A methionine on a helix of DevR/DosR, a DNA-binding transcriptional activator from Mycobacterium tuberculosis, lies at the heart of this site, where both helices of a 74-residue minibinder and the loop between them converge. All structures and binding verdicts here are computed, and none has been checked by experiment.

Target sequence: MVKVFLVDDHEVVRRGLVDLLGADPELDVVGEAGSVAEAMARVPAARPDVAVLDVRLPDGNGIELCRDLLSRMPDLRCLILTSYTSDEAMLDAILAGASGYVVKDIKGMELARAVKDVGAGRSLLDNRAAAALMAKLRGAAEKQDPLSGLTDQERTLLGLLSEGLTNKQIADRMFLAEKTVKNYVSRLLAKLGMERRTQAAVFATELKRSRPPGDGP

Starting binder: SRERFDPGMSRFEFFRLLLRLIDEVEDNARRRGREEYYSSEFVELLVTLYRAYERGDSPRASAALERLYEILSQ

Co-folded model of the target and the binder:
């Protein structure tokens, strides 16, 4: 028996889905909500095995609701249900931890089967969806700010490398021992995913050319 | 390199780790002539690692990473 909680803001559609799922002897609809706020209040108390979440809700996004619910209830499984397909929304749902993402024009017996599969621990992702996810993650990596994880000291060090200073010169400038600077350079290269200091120096020089003065917070 | 999970890694460093894992599974699949590059287990663990990193759940991220390394070694 899979305990199901349904979240959908369309009252007539939600009633129909509750009736459809409730007619299946392997499913038990333990609650329903019409909004993010209602779901956050009710889902933990209902303790479902599967939450079926509409993407569009009056007070938020069903994908963000999925992320929030799973953060509180790690054993919960979520199935995202939407009126239309979007590769970006599908991938966001996967990254939020959803076990499936299906279009609402899926027919009732297929939806009940999907809910049972998710409740049994199956993922509804196929290899095409997996490949799209990997492509999305590669794109996101290219957009990461390489400076975001650097301390002020590390940023200073990177700037000095771009000026072509030796470790001895850097040590003098930063009031550090030369061996300490050598260790700091090694750690900075690792943080930037680089093997050679010349790569970091070129990278830092290119950043100065592509970032006008005053471009940061 | 098969480094343990570092709780202090920046988002940039984390995405580079993800790319190394993805590159390795794809290279393994190509070497073995597989049409399907990603197992359900690989995808699930990669997403688990991603979500654990975002939540700051270092034990879960470390466990997922260790399991990913085991899969990649097979």
């Amino acid at each position: 028996m899979v305990k199901v909680f349904l979240v959908d803001d369309h009252e007539v559609v939600r009633r129909g889905l509750v009736d459809l799922l409730g007619a299946d002897p392997e499913l038990d609809v333990v609650g329903e909500a019409g909004s993010v706020a209602e779901a956050m209040a009710r889902v933990p108390a209902a303790r479902p095995d599967v939450a079926v979440l509409d993407v569009r809700l009056p007070d938020g996004n069903g994908i963000e609701l999925c992320r929030d619910l799973l953060s509180r209830m790690p054993d919960l499984r979520c199935l995202i249900l939407t009126s239309y397909t979007s590769d970006e929304a599908m991938l966001d749902a996967i990254l939020a931890g959803a076990s499936g993402y299906v279009v609402k024009d899926i027919k009732g017996m297929e939806l009940a089967r999907a809910v049972k599969d998710v409740g049994a621990g199956r993922s509804l992702l196929d290899n095409r969806a997996a490949a799209a996810l990997m492509a999305k993650l590669r794109g996101a990596a290219e957009k990461q700010d390489p400076l975001s994880g650097l301390t002020d000291q590390e940023r200073t060090l990177l700037g000095l490398l771009s000026e072509g200073l030796t470790n001895k010169q850097i040590a003098d400038r930063m009031f550090l021992a030369e061996k300490t600077v050598k260790n700091y350079v090694s750690r900075l290269l690792a943080k930037l995913g680089m093997e050679r200091r010349t790569q970091a120096a070129v990278f830092a020089t290119e950043l100065k050319r592509s970032r006008p003065p005053g471009d940061g917070p | 390199s098969r480094e343990r999970f570092d709780p202090g890694m920046s988002r940039f460093e984390f995405f580079r780790l993800l790319l190394r894992l993805i590159d390795e599974v794809e290279d393994n699949a190509r070497r073995r002539g597989r049409e399907e590059y990603y197992s359900s287990e690989f995808v699930e663990l990669l997403v688990t690692l991603y979500r654990a990193y975002e939540r700051g759940d270092s034990p879960r991220a470390s466990a997922a990473l260790e399991r990913l390394y085991e899969i990649l070694s097979q």

The methionine is target M134, surrounded by binder I22, Y38, F42 and L46. Nearby, binder D23 and E26 form salt bridges with target R138. Each candidate edits the reference, meaning the best binder so far.

Y38L replaces a loop tyrosine that rests on target A130, A131 and M134 and makes a backbone hydrogen bond to N127. In silico, affinity falls far below that of the reference. No reliable pose emerges, so the reason is an inference: leucine probably cannot cover the surface that the aromatic ring spans.

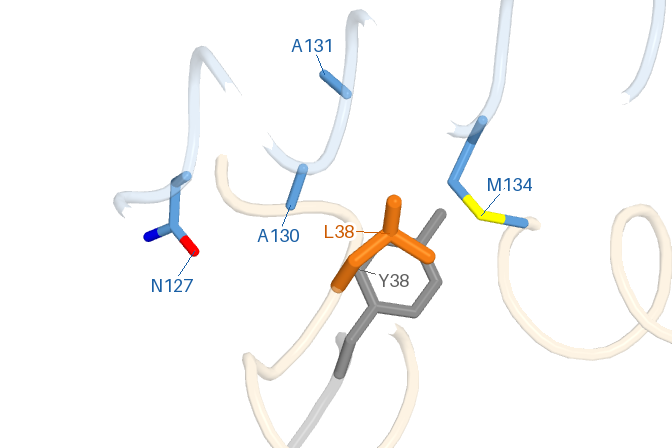
Y38L beside target N127, A130, A131 and M134, with the old side chain gray, the new one orange and target residues blue. In every panel, a dashed line is a polar contact in that particular model; some don't hold up in repeat predictions, and the text doesn't count them.

F15I/I22Y/E36T alters two helix 1 residues and the loop. F15 lies against target A140, A141 and Q144, I22 against M134 and L137, and E36 against N127. The predicted binding outlook is negative. The binder shifts: I15 meets target L137 and A141, Y22 reaches N127, A130 and M134, and T36 loses steady contact. Reshaped helix 1 packing may be responsible, though no edit is isolated.

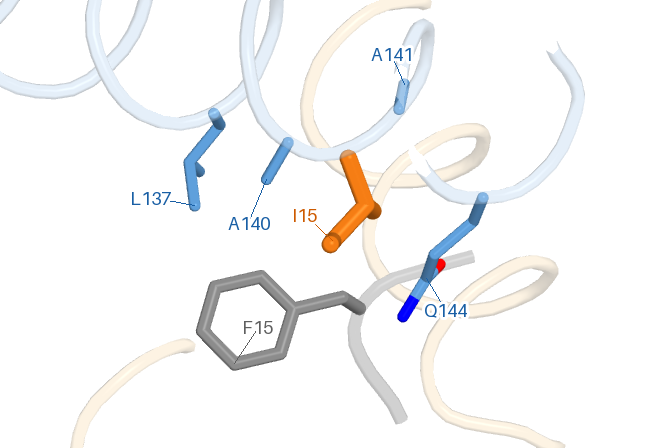
F15I with target L137, A140, A141 and Q144.

E36N shortens and neutralizes the loop residue touching target N127. The modelled variant looks like neither a better nor a worse binder than the reference. N36 still touches N127, suggesting that this contact needs no negative charge.

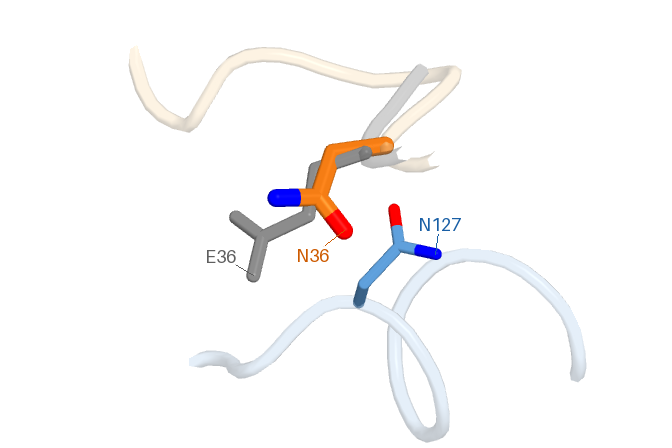
E36N next to target N127.

E13Q/F15Y/E36G changes E13, which meets target K191 from helix 1, along with the ring on target A140, A141 and Q144 and the loop contact with N127. The computed annotation is affinity-neutral. Q13 hydrogen-bonds to the K191 backbone, Y15 keeps the ring's partners, and G36 bonds to N127 through its backbone. Binder R11 loses its hydrogen bond to target Q144, so gains and losses may cancel.

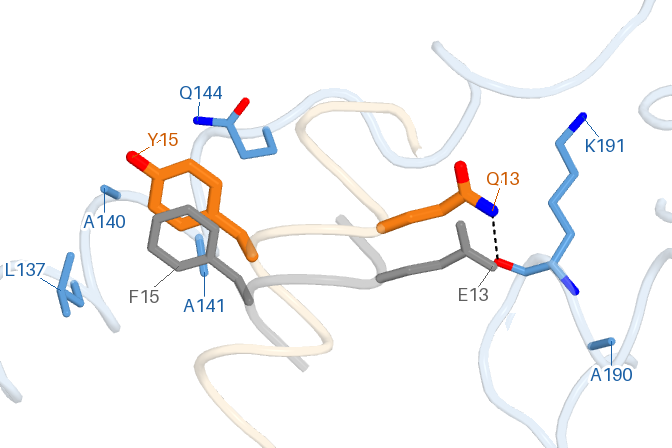
F15Y and E13Q with target A140, A141, Q144 and K191.

F15S/Y38S/F42L removes three rings: F15 by target A141, Y38 over A130, A131 and M134, and helix 2's F42 on M134. The bottom line is poorer predicted binding. In a shifted pose, S15 retains target A141 and Q144, but S38 and L42 make no lasting contact. Lost aromatic cover around M134 is a plausible cause.

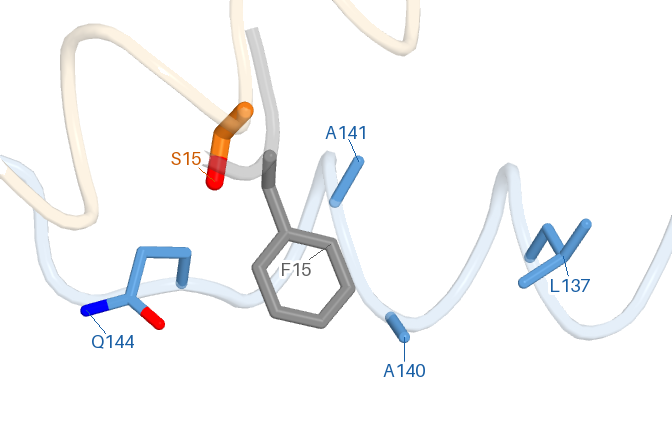
F15S with target L137, A140, A141 and Q144.

V47M lengthens a helix 2 side chain that sits on target I94. Computed affinity declines relative to the reference. M47 reaches target L95 and L133 as well, while binder F42 leaves target M134. The longer chain may gain its contacts at the expense of neighboring packing.

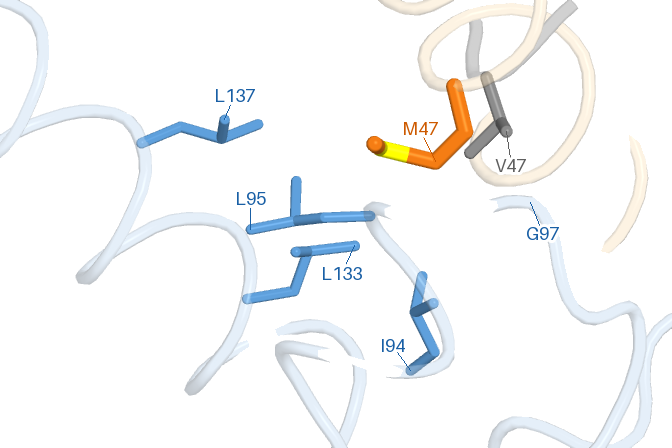
V47M among target I94, L95 and L133.

Y50H puts a smaller, more polar ring where helix 2 leans on target L95. The modelled outlook for binding is unfavorable. H50 only grazes target L95 and L137, and binder R51 stops packing against target L70 and A96. Thinner hydrophobic contact is the likely cost in this background.

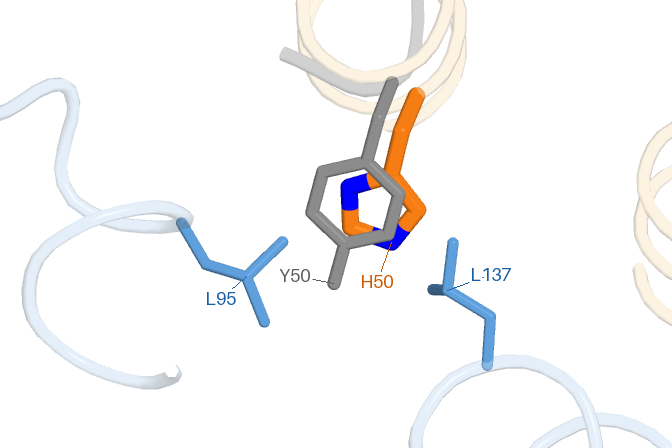
Y50H beside target L95 and L137.

F12H edits a helix 1 ring that contacts target Q144, D145, P146 and L192. In the prediction, it looks about as good a binder as the reference. H12 merely brushes target Q144, D145 and R211, but binder S10 and E13 find target P212, perhaps compensating.

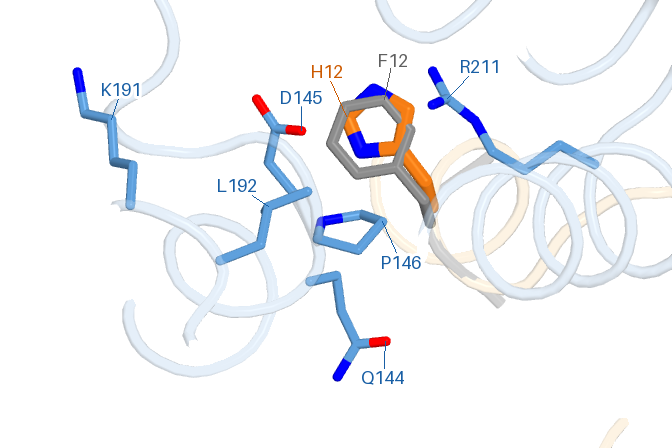
F12H with target Q144, D145, P146, L192 and R211.

R55D reverses the charge of a helix 2 residue touching target S71. The predicted annotation is slightly affinity-enhancing, and R55D enters the reference. D55 has no persistent partner, so the contacts do not explain the gain. Less positive charge near target R67 is one possibility.

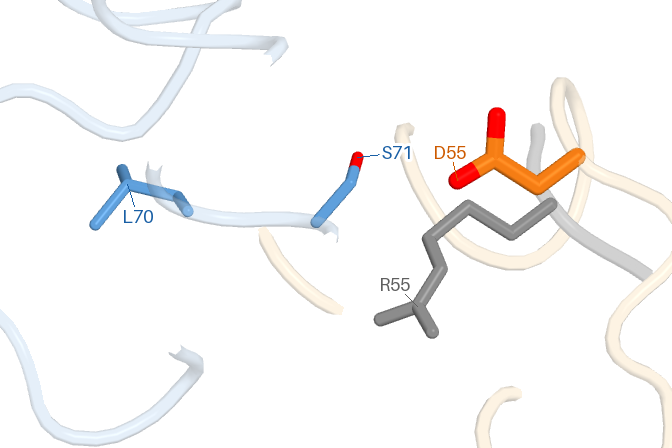
R55D near target L70 and S71.

E13D/D23Y/V47L changes E13, now without a steady partner, D23, which pairs with target R138, and V47, now on target I94 and L95. The bottom line is much poorer predicted binding. The binder cannot be placed reliably. Removing the salt bridge or enlarging position 47 could each contribute, but their effects are not separable.

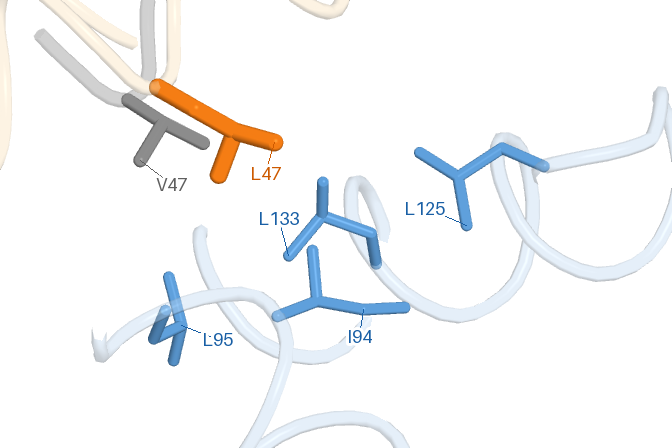
V47L with target I94, L95, L125 and L133.

Y38L returns on the R55D background, where the tyrosine still covers target A130, A131 and M134 and bonds to N127. In silico, affinity drops far below the reference's. Again there is no trustworthy pose, which strengthens the inference that hydrophobicity alone cannot substitute for this ring.

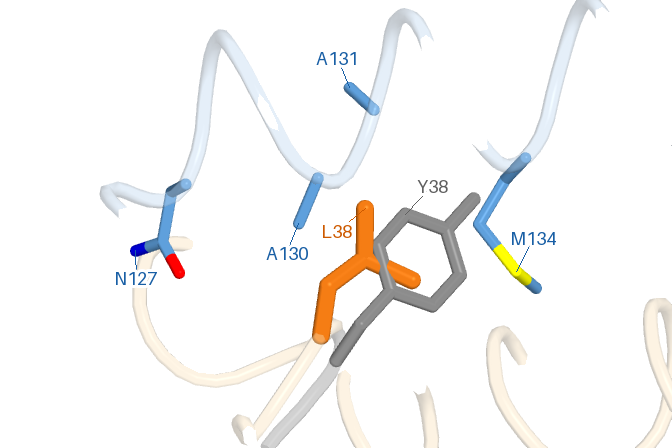
Y38L with target N127, A130, A131 and M134, the old binder laid onto the new pose.

R11P places proline early in helix 1, where arginine touches target Q144. The predicted binding outlook is neutral. P11 keeps that contact, and binder R16 gains a salt bridge to target D215. Proline is often tolerated in a helix's first turn, which may apply here.

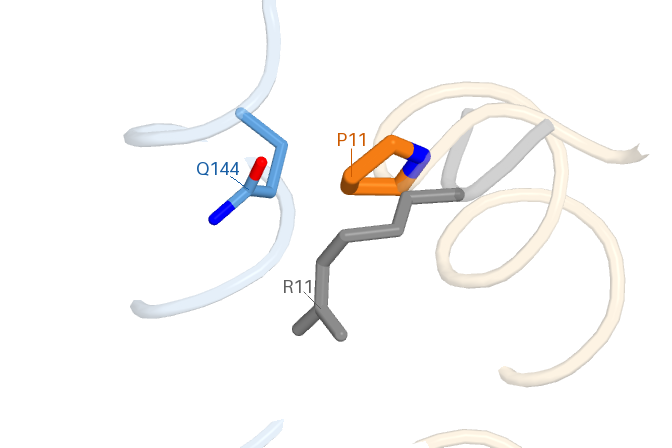
R11P beside target Q144.

R11T swaps the same arginine on target Q144 for a small polar residue. As modelled, the variant looks no stronger or weaker than the reference. T11 also touches Q144, so arginine's charge seems dispensable. New salt bridges, including those from binder E54 and D55 to target R67, bring no evident net benefit.

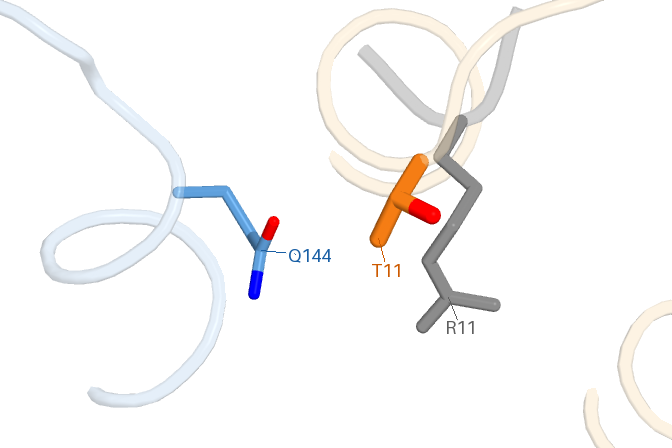
R11T beside target Q144.

F15Y, this time alone, adds a hydroxyl to the ring on target A140, A141 and Q144. The computed annotation is mildly affinity-enhancing, and F15Y joins R55D in the reference. The ring's partners are unchanged and leave the gain unexplained. Tyrosine may suit this partly polar edge, though only modestly, since the earlier combination containing it was neutral.

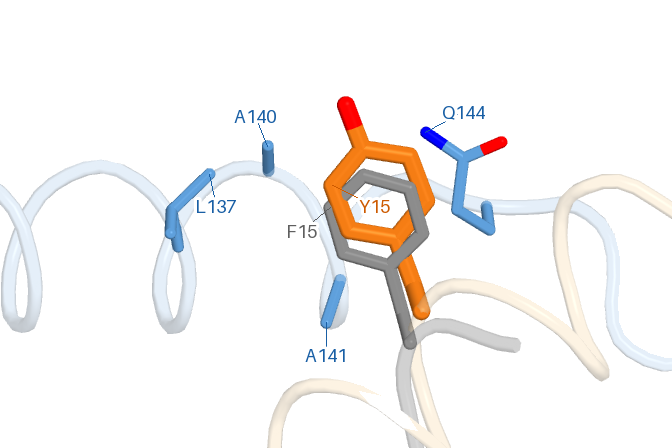
F15Y with target L137, A140, A141 and Q144.

Y37E makes a loop position acidic, replacing a tyrosine that has a backbone hydrogen bond to target N127. The bottom line is that predicted binding is unaffected. E37 only skims N127, while binder E13 gains a hydrogen bond to the target K191 backbone. Unlike its neighbor Y38, this ring appears to carry little load.

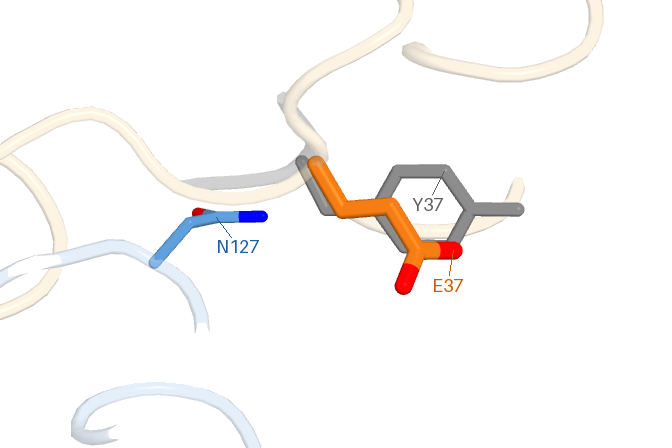
Y37E next to target N127.

F12N substitutes a small amide for the ring lying on target Q144, D145 and P146. In silico, affinity is on par with the reference. N12 hydrogen-bonds to target Q144 and D215, apparently a fair exchange for the lost packing.

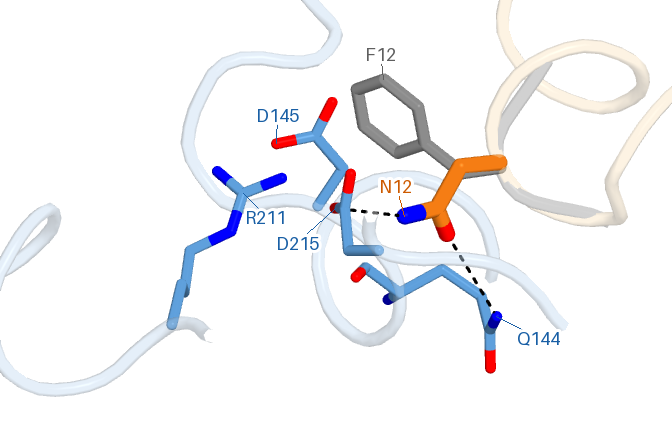
F12N with target Q144, D145, R211 and D215, the old binder laid onto the new pose.

R11Y/F12N/E13D rewrites the start of helix 1, where R11 grazes target Q144, F12 covers Q144 through P146, and E13 now forms a salt bridge with K191. The computed binding outlook is negative. Y11 moves onto target G149 and K191, while N12 and D13 have no stable partners. Since F12N alone is tolerated, the loss probably comes from the other edits or the combination.

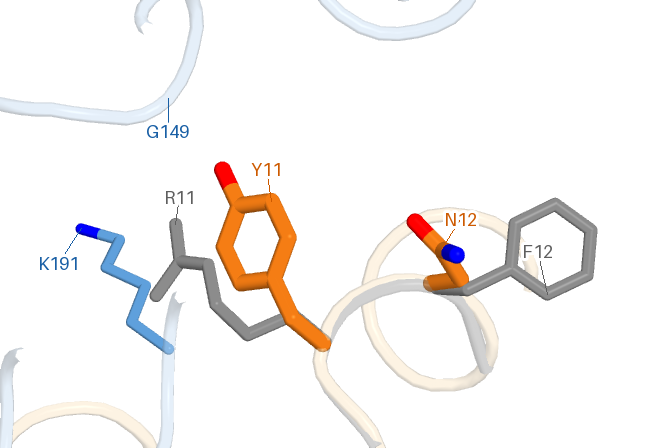
F12N and R11Y with target G149 and K191, the old binder laid onto the new pose.

D6S/S40Q/Y50H changes two residues without steady target contacts, D6 in a loop and S40 in helix 2, plus the tyrosine now on target L95 and L137. The variant looks like a better binder than the reference in the prediction, and all three edits are kept. Q40 hydrogen-bonds to the backbone of target G121 and S123 and lies against R122 and S123. H50 touches target L95, and S6 remains unengaged. Glutamine's reach to this target loop is the likeliest explanation, given that Y50H alone fared worse earlier, but no candidate isolates it.

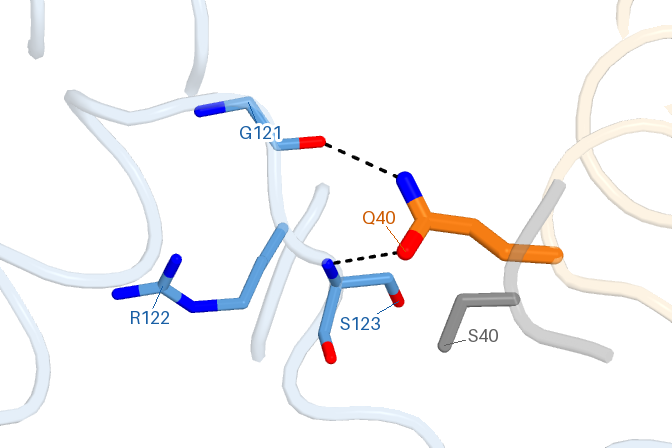
S40Q with target G121, R122 and S123.

The best design overall is D6S/F15Y/S40Q/Y50H/R55D. It is predicted to bind far better than the start, and its interface is modelled with confidence.

Final binder: SRERFSPGMSRFEFYRLLLRLIDEVEDNARRRGREEYYSQEFVELLVTLHRAYEDGDSPRASAALERLYEILSQ

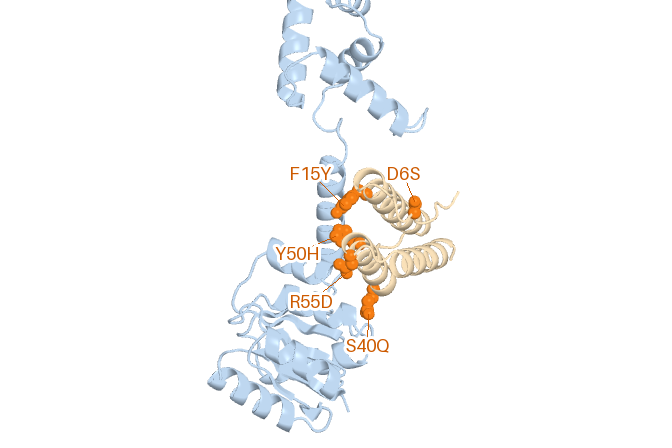
The whole final complex, with the target pale blue, the binder pale orange and side chains that differ from the start as orange spheres.

The predictions favor a hydrophobic cluster around target M134, built from binder I22, Y38, F42 and L46. The evidence is clearest for Y38, whose ring also covers target A130 and A131. Along helix 1, the favored design has an aromatic residue at position 15, with a slight preference for tyrosine, and retains acidic D23 and E26 opposite target R138. Along helix 2, it keeps compact V47 on target I94 and L95, a ring at position 50, and R51 bonding to the target backbone. Aspartate is slightly preferred over arginine at binder position 55, and glutamine at 40 probably helps by reaching the target's G121 to S123 loop.

Binder positions 11, 12, 36 and 37 accept the single edits tried with little predicted effect. The predictions disfavor shrinking Y38, enlarging V47, or introducing H50 on its own. They also disfavor combinations that strip out aromatic rings, remove the D23 salt bridge, or replace positions 11 to 13 together.